User: A glutamate on one of lysozyme's helices sits ringed by side chains from both chains of this antibody Fv. How do substitutions around that site change the interface?

The lysozyme target is MADAGMDVLRLAGEVLRDTDDAAAAAHRFEALASWVFNLGATNLSSSTMLKRIKEKRWEDAAREMLRWDKATVDGVKKTLPGLTKRRQSEAHYFLTGEVVIF

The starting antibody is VH: QVQLQQSGPELEKPGASVKISCKASGYTDTGDDMNWVKQSHGKSLEWIGLIFYGIAYTSYNQKFRGKATLTVDKSSSTAYMDLLSLTSEDSAVYFCARIDPDTGILAYWGSGTPVTVSS VL: DIELTQSPAIMSASPGEKVTMTCSASSSIKSVHWYQQKSGTSPKRWIYDTSNLASGVPGRFSGSGSGNSYSLTISSVEAEDDATYYCQQKFQKPYTFGSGTKVEIK

Predicted complex (target, then binder):
């Protein structure tokens, strides 16, 4: 988790801190750290999600966050219900700062 | 291509409420949302708010808090907007619209639901 | 709220003329989207992220701008361009639309 948090700060820290809403900055950071811990910094660095974050388009960023719910199983990319639920909780927390289990 | 089918025109008296529906063709993904936009006659477009189908998140233009309530039914791919305590200022065409997730532009628009509030 | 003021509100043009309209923001933003709306119809996506033409939009359209000032240009108008054009910002909620520029083709 600490390594994921440092990756988030490196990639998005400037824009996340560029706000008067410290609570929003905190839960956006924490949601992104959870996402990066699961999916890796390389996926964030090249993502449309990061582009939306840098534009401060938070709902658009959360929408992109939700799309990352697939894994390769036997050579086929499939939506996994467990990943979908994790993305839902992360996106909700990213937007609201509230923990909801899906 | 997504097609959005909105419910038909409404004629109401002041103080009444209406519920407008917007049904999407095809399936609705977890990350999909629905935006609602008001257009009064001869006036610009006003963003009312959005609602996500897959998570419990709604965002309102503060101007419309208490006036509009957004809900969804994921199983039917249908979004709803309730307009409460109607006045003549609520007379408008109301659009549902869905973004293109790659660009963020409102790419798919319903045909609009006219609401007329007689004085 | 970030106010988007479009100029002119109404303009007339003859086929073949170059048309430019502006969208001015009350505070600095990063980009705008543009929509075309013909009378009695729903808006259509037209230009996204300031300068990118949506699919099916003729090449005579272009968009530019930054900060507080954005523009949409039609290099050589055609009769089918008779419509109202709205800009939109999504930099800060509420997501606001511009006042609109109505283009009338003579």
């Amino acid at each position: 988790m600490a390594d994921a948090g440092m990756d988030v700060l490196r990639l998005a820290g400037e824009v996340l801190r560029d706000t008067d809403d410290a609570a929003a900055a905190a839960h956006r950071f924490e949601a992104l750290a959870s996402w990066v811990f699961n999916l890796g910094a390389t996926n964030l660095s090249s993502s449309t999600m990061l582009k939306r974050i840098k534009e401060k388009r938070w709902e658009d960023a959360a929408r992109e966050m939700l799309r990352w719910d697939k894994a390769t199983v036997d050579g086929v990319k499939k939506t996994l219900p467990g990943l979908t639920k994790r993305r839902q909780s992360e996106a909700h927390y990213f937007l609201t700062g509230e923990v909801v289990i899906f | 291509q997504v097609q959005l089918q909105q419910s038909g025109p409404e004629l109401e008296k002041p103080g009444a409420s209406v519920k407008i529906s917007c049904k999407a063709s095809g399936y609705t993904d977890t990350g999909d949302d629905m935006n609602w936009v008001k257009q009064s006659h001869g006036k610009s477009l006003e963003w009312i708010g959005l609602i996500f189908y897959g998570i419990a998140y709604t965002s309102y233009n503060q101007k419309f808090r208490g006036k509009a309530t957004l809900t969804v039914d994921k199983s039917s791919s249908t979004a709803y907007m309730d307009l409460l305590s109607l006045t003549s200022e609520d007379s408008a065409v109301y659009f549902c619209a869905r973004i293109d997730p790659d660009t963020g532009i409102l790419a798919y628009w319903g045909s609009g639901t006219p609401v007329t509030v007689s004085s | 709220d970030i106010e988007l003021t479009q100029s002119p509100a109404i303009m007339s043009a003859s086929p073949g003329e170059k048309v430019t309209m502006t969208c001015s923001a009350s505070s600095s933003i990063k980009s705008v989207h543009w929509y075309q709306q013909k009378s009695g119809t729903s808006p259509k996506r037209w230009i996204y992220d300031t300068s990118n033409l949506a699919s099916g939009v003729p090449g005579r359209f272009s968009g530019s701008g930054s900060g507080n000032s954005y523009s949409l240009t039609i290099s050589s108008v055609e009769a089918e361009d008779d419509a109202t054009y709205y800009c939109q910002q999504k930099f800060q909620k509420p997501y606001t639309f511009g006042s609109g520029t109505k283009v009338e083709i003579k």

Model: That is Glu59, and its helix also presents Asp60, Arg63, Leu66 and Arg67. Every structure and binding outcome here comes from a model's assessment of the interface, not from measurement. Numbering is sequential along each chain; antibody residues are labelled heavy or light, and the rest are lysozyme's. The reference is the best design so far.

User: Rank heavy D33Y/light K30L against the starting design. Which binds more strongly?

Model: The mutant is predicted to, and becomes the reference. In CDR-H1, heavy Asp33 forms a salt bridge with Arg63; heavy Tyr33 instead lies against Glu59 and Arg63 and hydrogen-bonds to Asp60. In CDR-L1, light Leu30 trades a hydrogen bond to Lys54's backbone for contact with Glu55. Broader packing may outweigh the lost bonds, though either substitution could be responsible.

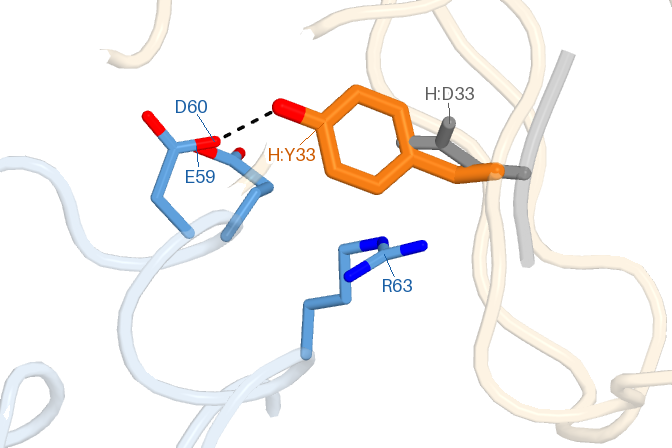
Heavy D33Y beside Glu59, Asp60 and Arg63, with the old side chain gray, the new one orange and target residues blue. Here and below, any dashes link polar atoms that lie close in one sampled model; the description keeps to bonds found in a majority of the models.

User: Compare heavy L50S/light Y95R with the reference. Which binds more tightly?

Model: The reference, by a wide predicted margin. Heavy Ser50 in CDR-H2 replaces packing on Glu59 with a hydrogen bond, and light Arg95 in CDR-L3 replaces a hydrogen bond to it with a salt bridge. Heavy Tyr57 loses its own bond there. Extra polar partners apparently cannot make up for the leucine and aromatic ring.

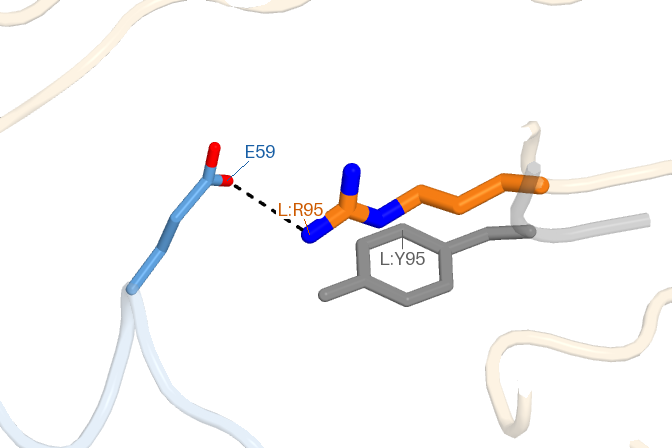
Light Y95R beside Glu59.

User: With heavy F52N/D102H, would the complex be more or less stable?

Model: About equally stable in the model, so the reference stays. Heavy Asn52 gives up the phenylalanine's contacts with Glu59, Arg63, Leu66 and Leu95, while heavy His102 in CDR-H3 keeps the backbone bond to Arg52. The contacts don't explain why losing so much packing is tolerated.

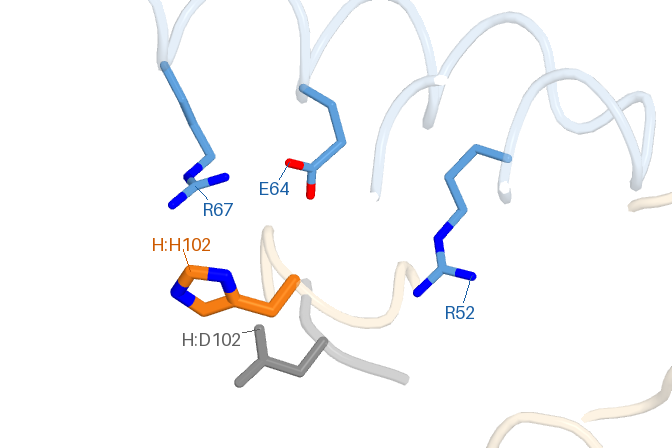
Heavy D102H near Arg52, Glu64 and Arg67.

User: Does heavy I55V/light K93E make the antibody less effective at binding?

Model: Yes, less effective by prediction. In CDR-L3, light Lys93's salt bridge with Glu59 gives way to neighbouring negative charges, a likely penalty. Heavy Val55 in CDR-H2 also exchanges His92 for Leu66, keeping Gln88 and Phe102, and may share the cost.

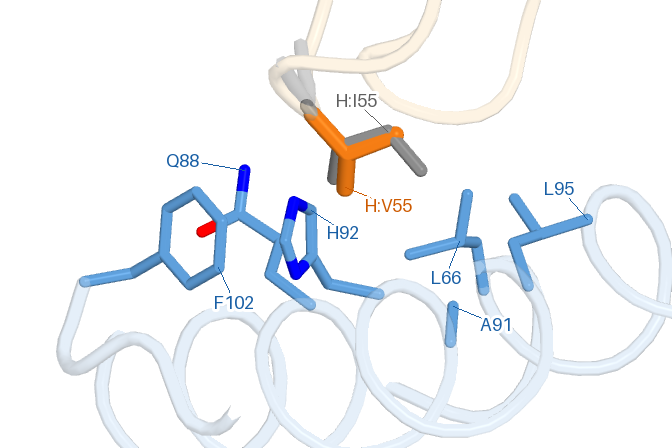
Heavy I55V among Leu66, Gln88, His92 and Phe102.

User: How would heavy L50K/I55M change the interaction?

Model: It is expected to weaken it greatly. The model finds no reliable binding arrangement, so the new contacts are unknown. Heavy Leu50 normally rests against Glu59, and a lysine may be hard to bury there despite its complementary charge.

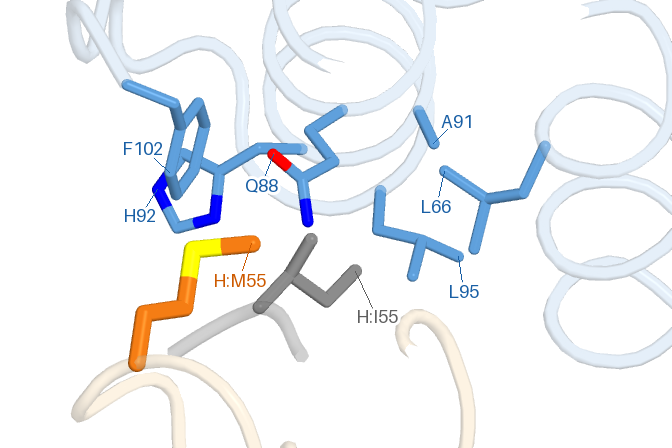
Heavy I55M with Gln88, His92 and Phe102.

User: Would heavy Y57I/S59F disrupt binding?

Model: No, predicted binding looks undisturbed, and the reference stays. In CDR-H2, heavy Ile57 loses the tyrosine's hydrogen bond and packing with Glu59 but keeps Leu95 and Thr96 and adds His92. Heavy Phe59 reaches Leu95, which the serine does not, perhaps compensating.

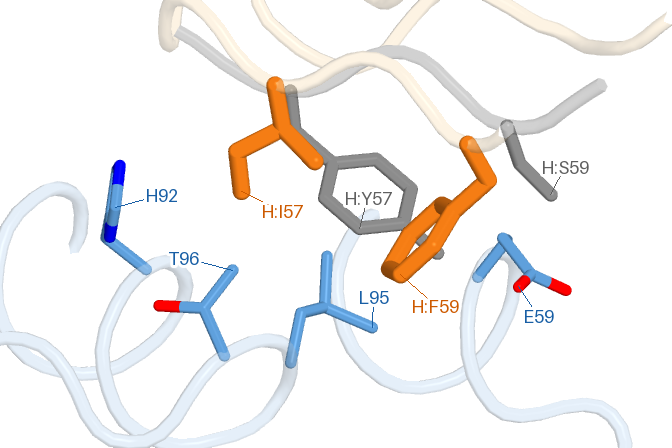
Heavy Y57I/S59F near Glu59, His92, Leu95 and Thr96.

User: How does heavy G104A/light F91S rank against the reference?

Model: The mutant appears stronger in the prediction and takes over as reference. Heavy Gly104 in CDR-H3 grazes Arg52, and the alanine also brushes Arg57 and Asp60. In CDR-L3, light position 91 shifts from skimming Glu55 to skimming Lys56. Such faint contacts don't explain the gain.

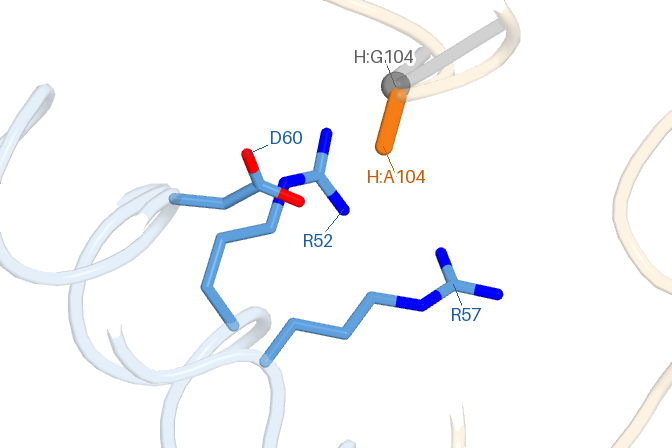
Heavy G104A near Arg52, Arg57 and Asp60.

User: Which binds more tightly, heavy G31Y/I99G or that new reference?

Model: The mutant, as modelled, so both substitutions carry forward. Heavy Gly31 in CDR-H1 hardly reaches lysozyme, whereas heavy Tyr31 covers Leu66, Arg67 and Asp69 and hydrogen-bonds to Asp69 and Lys70. Heavy Gly99 removes a side chain making little contact, and its CDR-H3 loop gains backbone bonds to Arg63 and Arg57. Both the added ring and a resettled loop could help.

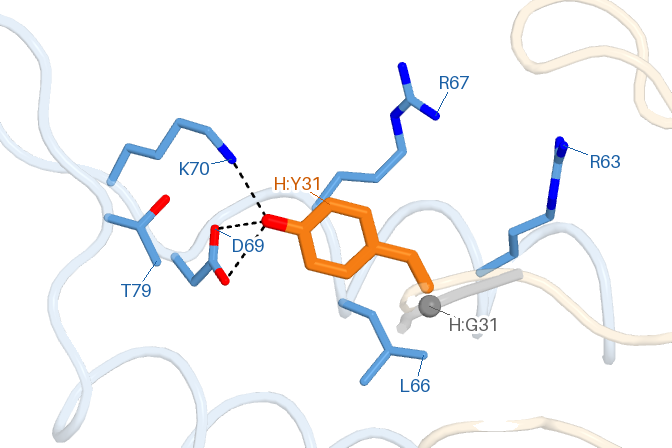
Heavy G31Y beside Leu66, Arg67, Asp69 and Lys70.

User: Would heavy D29A/Y33W make the complex more or less stable?

Model: Its computed stability is about the same, and neither substitution is kept. Heavy Trp33 reproduces the tyrosine's packing on Glu59 and Arg63 and its bond to Asp60. Heavy Ala29 in CDR-H1 drops a salt bridge to Arg67, suggesting that bridge contributes little.

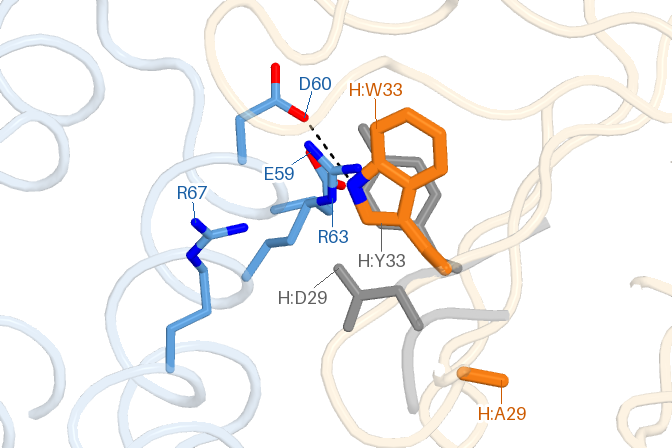
Heavy D29A/Y33W near Glu59, Asp60, Arg63 and Arg67.

User: Does heavy D29Q/S59R render the antibody less effective?

Model: No, it is predicted to be equally effective, leaving the reference in place. Heavy Gln29 also forfeits the Arg67 bridge. Heavy Arg59 turns a marginal contact with Glu59 into a salt bridge, but light Tyr95 loses its hydrogen bond there, so the gains and losses may cancel.

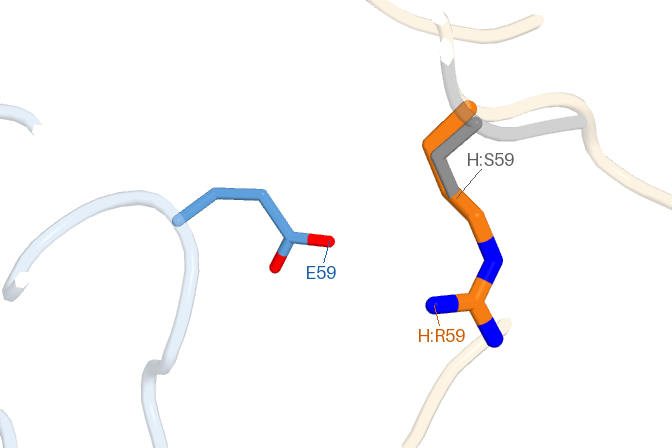
Heavy S59R beside Glu59.

User: What would heavy Y57L/G99A do to the interaction?

Model: Weaken it sharply, according to the model. Heavy Leu57 leaves Glu59 and contacts His92, Leu95 and Thr96, while heavy Ala99, like the glycine, only brushes Arg63. The earlier isoleucine mutant loses Glu59 too, so that alone is an insufficient explanation. Here CDR-H2 also loses backbone bonds to Gln88 and His92, which may matter more.

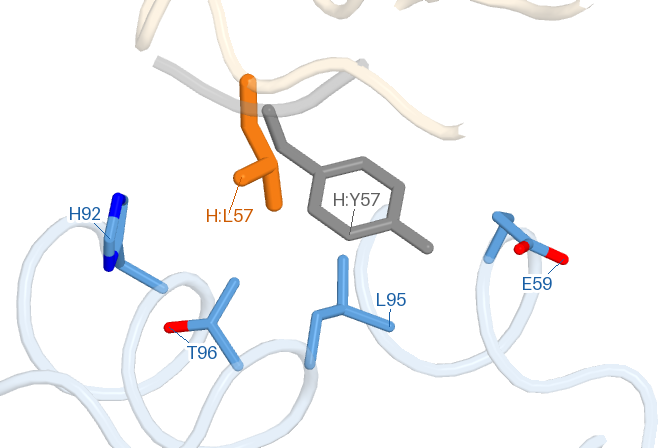
Heavy Y57L near Glu59, His92, Leu95 and Thr96.

User: Is binding disrupted by heavy Y31W/G99H?

Model: Yes, predicted binding is severely disrupted. Heavy Trp31 rests on Arg63, Leu66 and Arg67 but lacks the tyrosine's bonds to Asp69 and Lys70. Heavy His99 now presses against Arg63, and CDR-H3 gains bonds to Arg67 while losing contacts with Arg57 and Asp60. Either change could be costly.

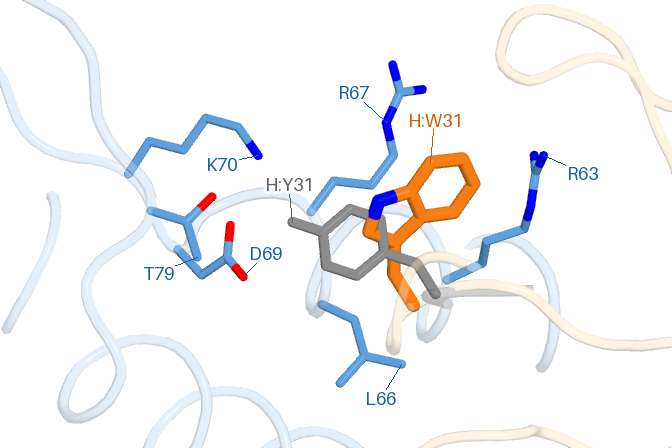
Heavy Y31W among Arg63, Leu66, Arg67, Asp69 and Lys70.

User: Rank heavy Y33R/Y57L against the reference.

Model: The reference is predicted to bind far more strongly. Heavy Arg33 forms a salt bridge with Asp60 but abandons the ring's packing on Arg63, whose positive charge may make it a poor neighbour. Heavy Leu57 again leaves Glu59, and the backbone bond to His92 again disappears. The leucine is a suspect, although it never appears alone.

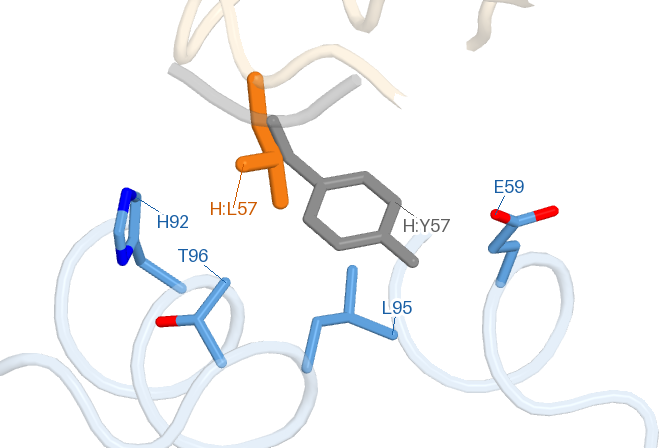
Heavy Y57L with Glu59, His92, Leu95 and Thr96.

User: Between heavy F52Y/I55M and the reference, which binds more tightly?

Model: The reference does, in the model. Heavy Tyr52 keeps the phenylalanine's packing and adds a hydrogen bond to Glu59's backbone. Heavy Met55 retains Ala91 and Phe102 but exchanges Gln88 for His92. Flexible methionine may fit less snugly than isoleucine, though the contacts don't settle the cause.

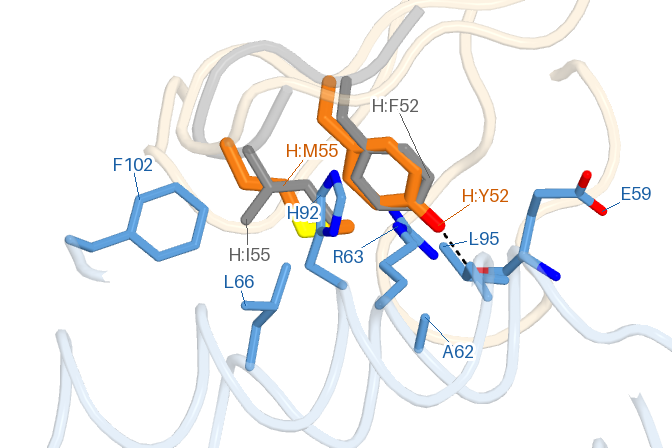
Heavy F52Y/I55M near Glu59, Leu66, His92 and Phe102.

User: If heavy Y31W/D100K went in, would the complex be more or less stable?

Model: Much less stable, by prediction. Heavy Trp31 again lacks the bonds to Asp69 and Lys70, and heavy Ala104 again slips off Asp60. Heavy Lys100 in CDR-H3 keeps the backbone bond to Arg63 but brings positive charge near it. The repeat suggests the tyrosine's hydroxyl matters, without clearing the lysine.

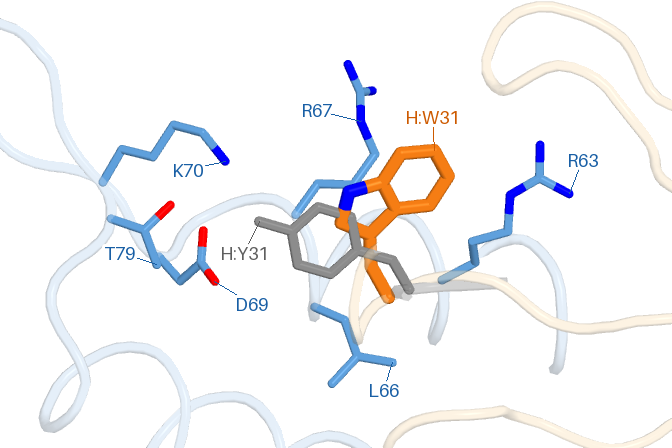
Heavy Y31W near Arg63, Asp69 and Lys70.

User: Does heavy G54N/G99Q make the antibody a less effective binder?

Model: No, the two look equivalent in the prediction, and the reference stays. Heavy Asn54 in CDR-H2 adds a side-chain hydrogen bond to Gln88 alongside the backbone one. Heavy Gln99 reaches Asp60 with a hydrogen bond, while heavy Tyr33 and heavy Asp100 lose contacts with Arg63, possibly offsetting the gains. So heavy position 99 apparently need not be tiny.

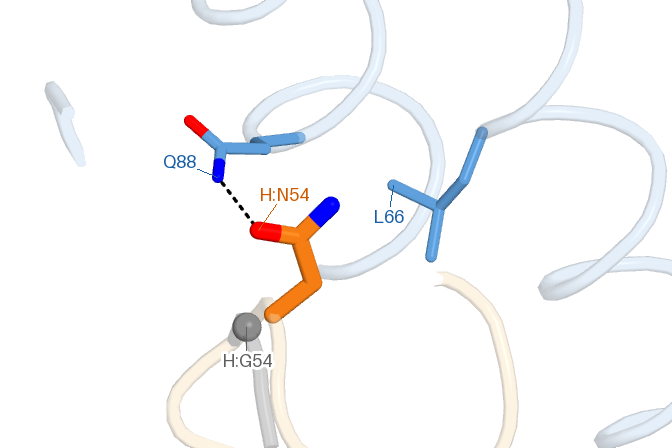
Heavy G54N near Leu66 and Gln88.

User: Which design comes out best overall?

Model: The one combining heavy G31Y/D33Y/I99G/G104A with light K30L/F91S. It has a confidently modelled interface and is predicted to bind far better than the start.

Its sequence is VH: QVQLQQSGPELEKPGASVKISCKASGYTDTYDYMNWVKQSHGKSLEWIGLIFYGIAYTSYNQKFRGKATLTVDKSSSTAYMDLLSLTSEDSAVYFCARGDPDTAILAYWGSGTPVTVSS VL: DIELTQSPAIMSASPGEKVTMTCSASSSILSVHWYQQKSGTSPKRWIYDTSNLASGVPGRFSGSGSGNSYSLTISSVEAEDDATYYCQQKSQKPYTFGSGTKVEIK

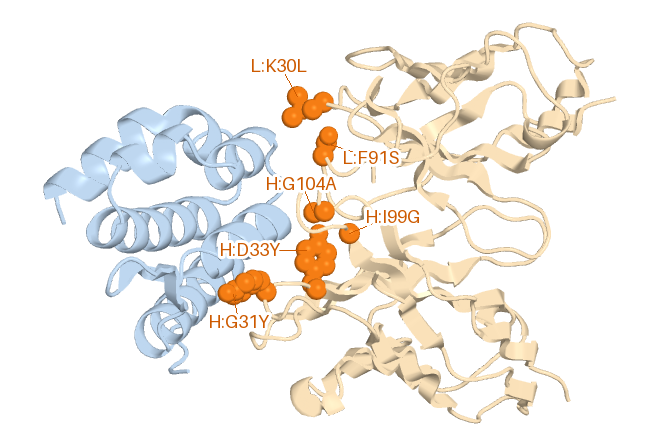
The final complex, with lysozyme pale blue, the antibody pale orange and side chains that differ from the start as orange spheres.

User: What does this target want from a binder?

Model: The predictions favor aromatic rings that lie along the Glu59 to Arg67 helix and also hydrogen-bond: tyrosine at heavy 31, reaching Asp69 and Lys70, and tyrosine or tryptophan at heavy 33, reaching Asp60. Around Glu59, they favor leucine at heavy 50, lysine at light 93 and tyrosine at heavy 57 and light 95, although heavy Ile57 is tolerated alongside heavy Phe59. Isoleucine at heavy 55 suits the patch around Ala91 and Phe102, while backbone bonds hold CDR-H2 to Gln88 and His92, and CDR-H3 to Arg52, Arg57 and Arg63.

They disfavor negative charge beside Glu59, polar replacements for heavy Leu50, and mutants carrying heavy Trp31, Arg33, Met55 or Leu57. New salt bridges bring no predicted gain in these mutants. Because the substitutions come in pairs, each single-position preference remains an inference.